Student: The target is a bacterial glutamine amidotransferase: MKTLIIDNYDSFTNNIAQYVYRVTNVSPVVVTNDYPFHKINLSEFNNIILSPGPGTPEKDEDFGICKRIIKEVNMPILGICLGHQGINHCFGGEVGKAPKPVHGYKELIVNSGDNLFKGLPNSFFAVRYHSLICTKLAPSLEATAYTQDGLIMAIAHKELPIYGVQFHPESIDSEFGVELIKNFIDISAEKSYRRPLHVRDFA

The starting antibody Fv is: VH: QVQLQESGPGLVKPSETLSLTCTVSGFPFKVNWWHWVRQAPGKGLEWLGVIAYDGITEYNTPFTSRLTISVDTSKNQFSLKLSSVTAADTAVYYCARIYDMAFDHWGQGTLVTVSS VL: EIVLTQSPDFQSVTPKEKVTITCRASQSIDDDLHWYQQKPDQSPKLLIKHASTLESGIPSRFSGSGSGTDFTLTINSLEAEDAATYYCQQSDSDPKTFGQGTKLEIK

Tutor: All structures and binding effects here are computed, not measured.

Student: The first round is H:Y53S + L:D32Y, numbering each chain sequentially and leaving target residues unprefixed. H:Tyr53 contacts Val110 and hydrogen-bonds to Asn111 and Asn122; L:Asp32 grazes Pro99 and Lys100. How does affinity respond?

Tutor: Predicted affinity increases, making this the working design. H:Ser53 keeps only the Asn122 bond, while L:Tyr32 lies against Pro99 and Lys100 and bonds to Pro99's backbone. Covering that loop may outweigh the lost packing, though neither swap is tested alone.

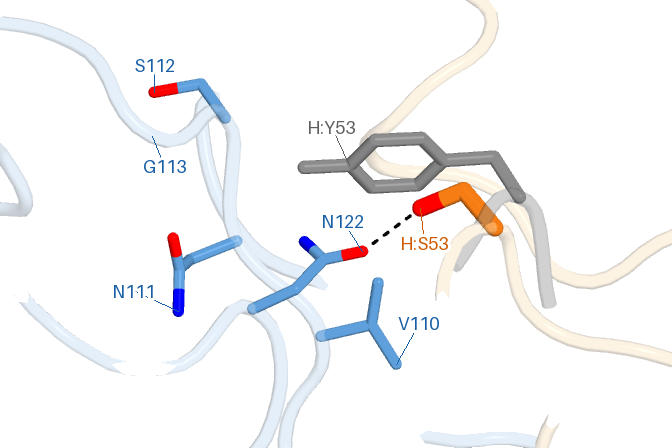
H:Y53S near Val110, Asn111 and Asn122, with the old side chain gray, the new orange and target residues blue. Dashes in these pictures mark polar contacts in a single prediction; only those that persist from model to model count as bonds in the text.

Student: H:K30G + H:R97Y replaces residues that skim the Ser112 loop and Tyr146, respectively. Stronger or weaker?

Tutor: Much weaker, by prediction. Both positions stay peripheral, and H:Asp54 loses a backbone bond to Asn122, which hardly explains so large a drop.

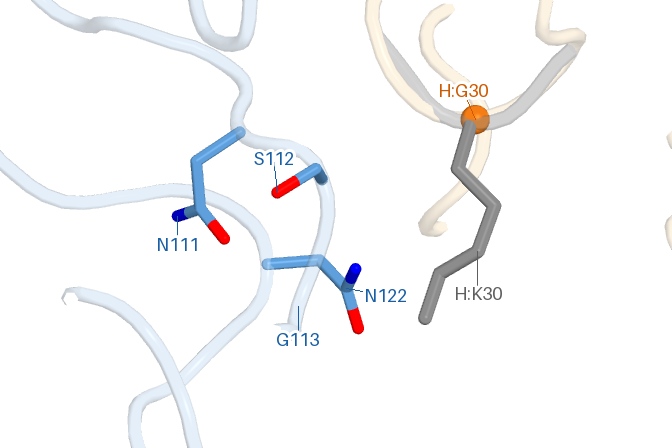
H:K30G beside Asn111, Ser112 and Asn122.

Student: H:Glu58 hydrogen-bonds to Gln148, and H:Asp100 pairs backbones with Gly150. Could H:E58S + H:D100L weaken binding?

Tutor: Unlikely; modelled binding strengthens, so both are kept. H:Ser58 gives up its bond, while H:Leu100 preserves the backbone pairing and reaches Thr135. Added packing and less negative charge near Asp149 may both help.

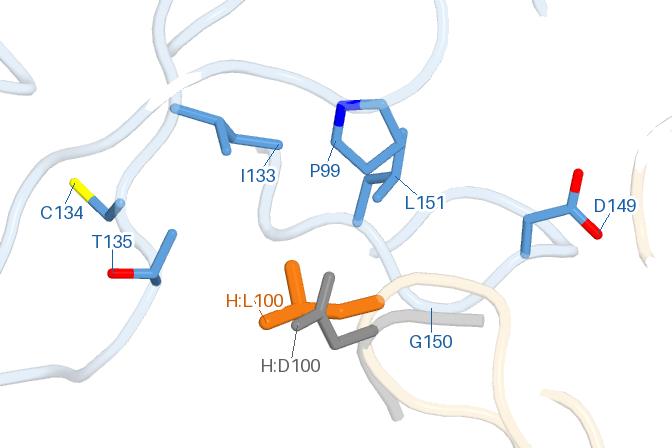
H:D100L with Thr135, Asp149 and Gly150.

Student: H:Trp33 spans Leu108, Val110 and Tyr146 through Gln148, bonding to the target backbone. What does H:W33N do?

Tutor: Computed affinity falls sharply. Asparagine bonds to the Thr147 and Gln148 backbones but packs only against Gln148. Polar bonds apparently cannot replace a ring covering hydrophobic Leu108 and Val110.

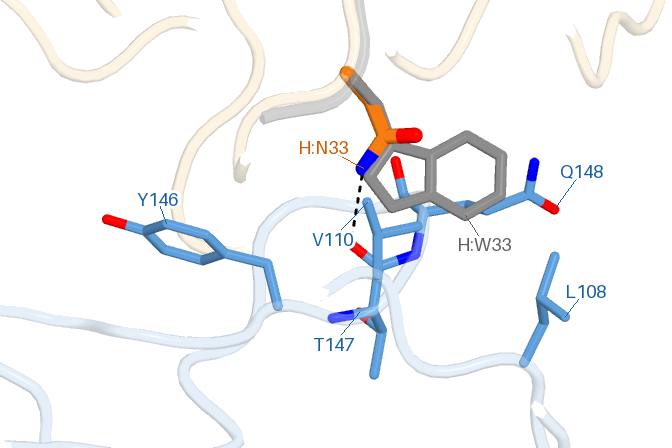
H:W33N facing Leu108, Val110 and Gln148.

Student: H:Lys30 bonds to Ser112; H:Tyr99 rests on Tyr146 and Ile152 and bonds to Thr135's backbone. Is H:K30T + H:Y99H stronger or weaker?

Tutor: Weaker in the prediction. H:Thr30 bonds through its backbone to Asn122 instead, and H:His99 retains only Tyr146. The smaller, more polar ring's loss of Ile152 may contribute.

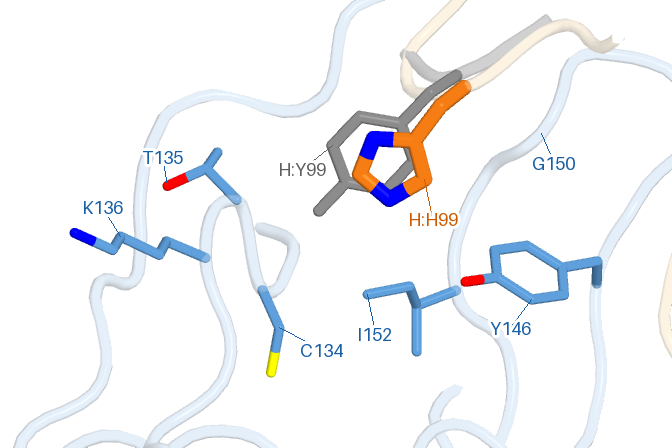
H:Y99H near Thr135, Tyr146 and Ile152.

Student: H:W33Y + L:S91Y replaces that broadly packed tryptophan and a serine brushing Lys100. Could binding suffer?

Tutor: It is expected to stay similar, so the working design stands. H:Tyr33 covers Val110, Thr147 and Gln148 and bonds to Leu108's backbone, while L:Tyr91 engages Pro99. Tyrosine may suffice at H:33, or the swaps may offset each other.

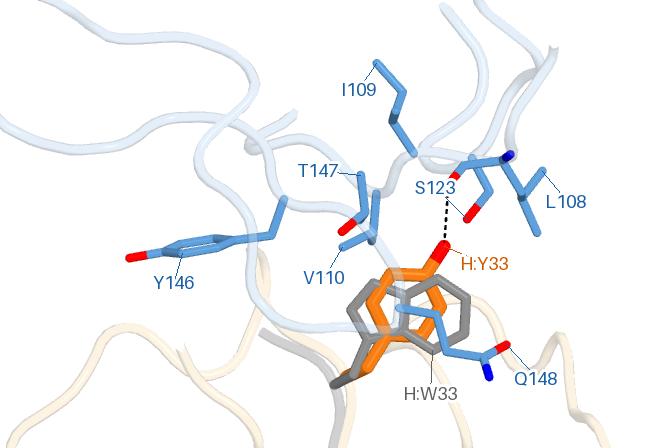
H:W33Y among Leu108, Val110 and Thr147.

Student: How does H:Y99F affect affinity, given the tyrosine's bond to Thr135?

Tutor: Predicted affinity rises, and the swap joins the working design. H:Phe99 loses that bond but keeps Tyr146 and Ile152. Perhaps the hydroxyl costs more to strip of water than its bond repays; a nonpolar preference also fits the histidine result.

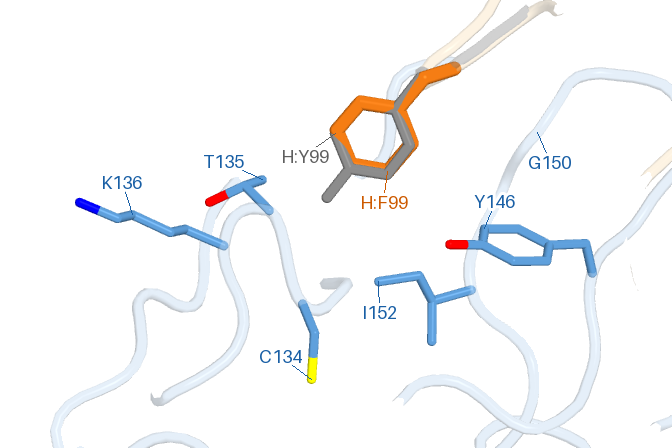
H:Y99F beside Thr135, Tyr146 and Ile152.

Student: H:Val31 nestles among Asn111, Ser112, Thr144 and Tyr146, and H:Val50 meets Gln148. Does H:V31L + H:V50I bind more or less tightly?

Tutor: Far less tightly, as modelled. Both keep their partners, but H:Trp33 loses its bonds to the Tyr146 and Thr147 backbones. The extra bulk may nudge it out of position.

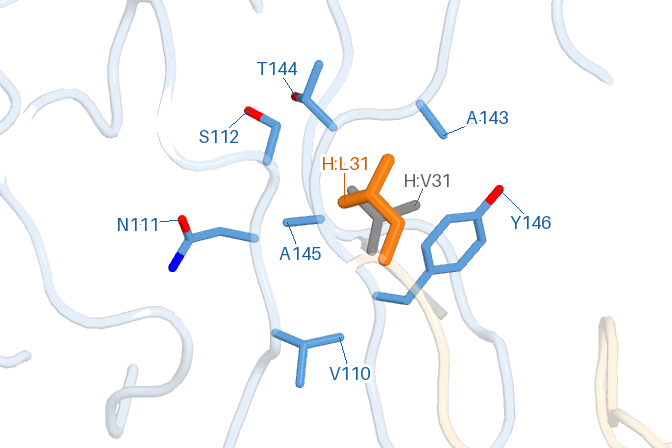
H:V31L among Asn111, Ser112, Thr144 and Tyr146.

Student: Could H:W33F + H:V50L, changing two residues that meet Gln148, weaken the interaction?

Tutor: Yes, that is the prediction. Their packing partners remain, but phenylalanine lacks tryptophan's ring NH and makes no bonds to the target backbone. That loss or leucine's bulk could be responsible.

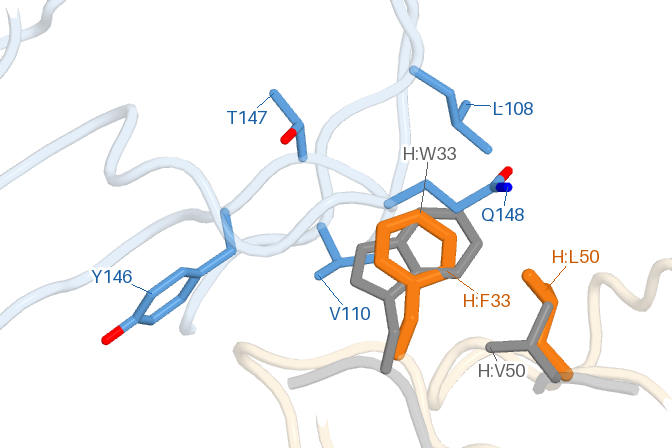
H:W33F + H:V50L with Leu108, Val110 and Gln148.

Student: H:Asp54 touches Asn122 and hydrogen-bonds to Ser123. What is the effect of H:D54Y?

Tutor: A large decrease in computed affinity. Tyrosine reaches Val110, Asn122 and Ser112's backbone but abandons Ser123, and H:Ile56 leaves Leu108. This spot seems to suit a short polar side chain.

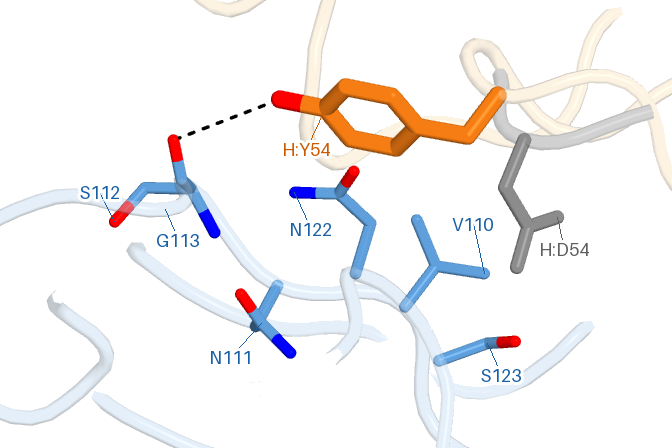
H:D54Y near Ser112, Asn122 and Ser123.

Student: H:W33A + H:M101Y replaces the ring over Leu108 and Val110 and a methionine against Pro99 and Lys100. Stronger or weaker?

Tutor: Predicted to be far weaker. H:Ala33 reaches only Gln148, while H:Tyr101 contacts Pro99, Asp149 and Leu151. Losing the ring is a plausible cause, echoing H:W33N.

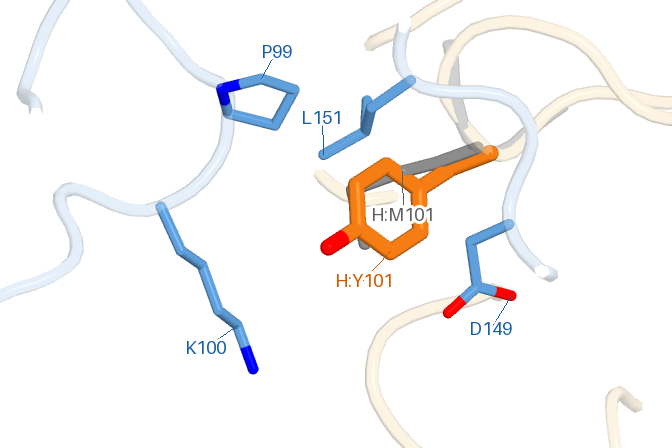
H:M101Y beside Pro99, Asp149 and Leu151.

Student: H:Val50 sits against Gln148, and H:Arg97 scarcely reaches Tyr146. Might H:V50Y + H:R97F loosen binding?

Tutor: Yes, modelled binding weakens. H:Tyr50 still meets Gln148, and H:Phe97 finds no lasting contact. H:Val31 loses Asn111 and H:Ile56 loses Leu108, suggesting that the new rings shift neighbouring loops.

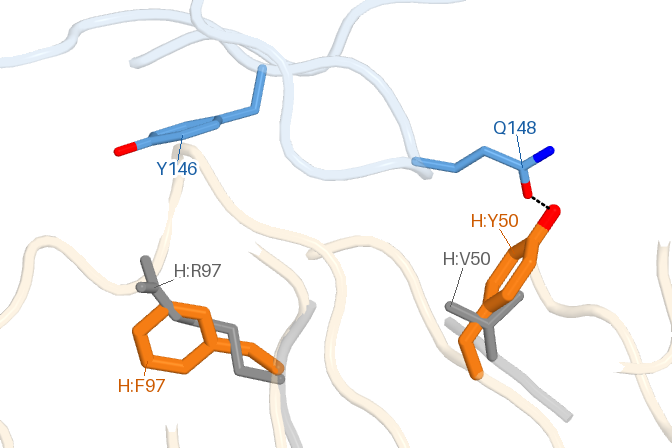
H:V50Y + H:R97F with Tyr146 and Gln148.

Student: H:Asn32 leans on Tyr146, and H:Asp54 holds Asn122 and Ser123. What follows from H:N32G + H:D54S?

Tutor: No discernible change in predicted affinity, so neither is kept. H:Gly32 loses Tyr146, which H:Phe27 and H:Trp33 now pack against. H:Ser54 retains both partners, so the hydrogen bond may matter more than the charge.

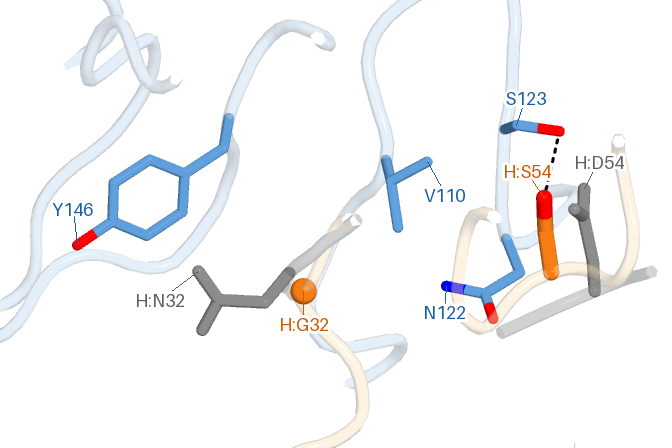
H:N32G + H:D54S near Asn122, Ser123 and Tyr146.

Student: H:V31F + H:S53D changes the valine by Thr144 and Tyr146 and a serine now just grazing Val110. Which way does binding go?

Tutor: It is computed to be much weaker. H:Phe31 trades Thr144 for Val110, and H:Asp53 makes little contact. Crowding at H:31 would fit the leucine round, though the added charge could also hurt.

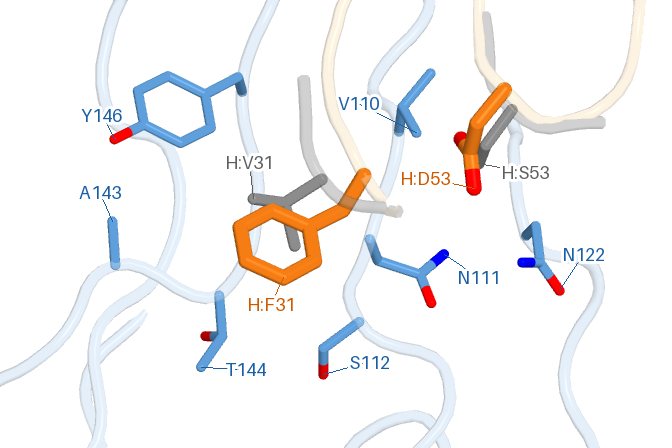
H:V31F + H:S53D around Val110, Asn122 and Thr144.

Student: L:Ser91 only brushes Lys100. Could L:S91H weaken the interaction?

Tutor: Unlikely; predicted binding is similar, and serine stays. Histidine hydrogen-bonds to Asp149, but L:Lys96 loses its salt bridge there and L:Asp94 its bond to Gln148, probably an even exchange.

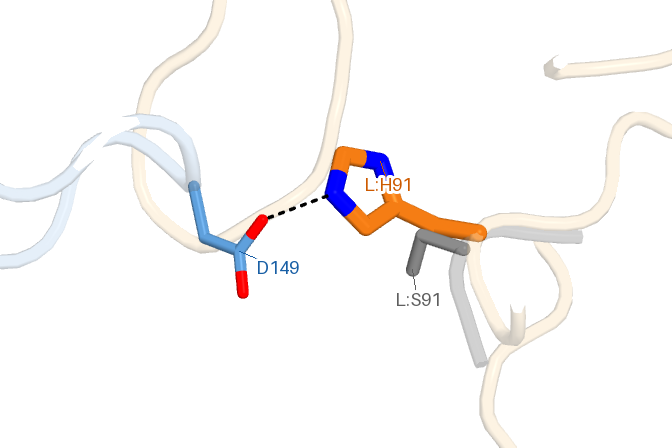
L:S91H beside Asp149.

Student: Which design is best overall?

Tutor: The one carrying H:Y53S + H:E58S + H:Y99F + H:D100L + L:D32Y, predicted to bind far better than the start, with a confidently modelled interface: VH: QVQLQESGPGLVKPSETLSLTCTVSGFPFKVNWWHWVRQAPGKGLEWLGVIASDGITSYNTPFTSRLTISVDTSKNQFSLKLSSVTAADTAVYYCARIFLMAFDHWGQGTLVTVSS VL: EIVLTQSPDFQSVTPKEKVTITCRASQSIDDYLHWYQQKPDQSPKLLIKHASTLESGIPSRFSGSGSGTDFTLTINSLEAEDAATYYCQQSDSDPKTFGQGTKLEIK

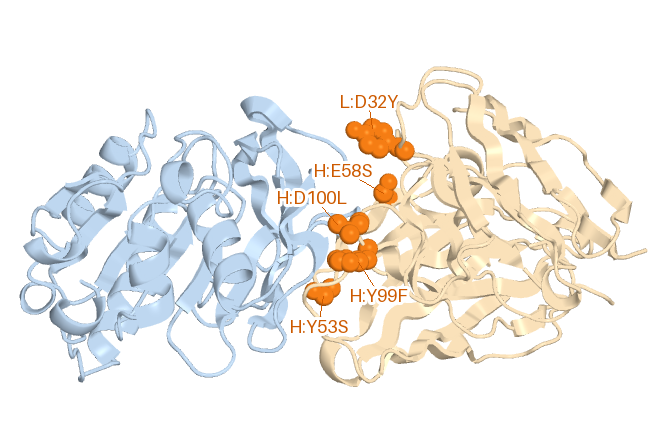
The final complex, with the target pale blue, the binder pale orange and side chains differing from the start as orange spheres.

Student: What does this target want from a binder?

Tutor: The predictions favor a hydrogen-bonding aromatic at H:33, such as tryptophan across Leu108, Val110 and Gln148; phenylalanine at H:99 against Tyr146 and Ile152; and a short polar residue at H:54 for Ser123. H:Leu100 on Thr135 and L:Tyr32 on Pro99 also look useful, though each arrives with another swap. The backbones of H:100 and H:101 hold Gly150 and Asp149. The predictions disfavor removing the ring at H:33, adding one at H:54 and, judging from paired swaps, enlarging the valines at H:31 and H:50.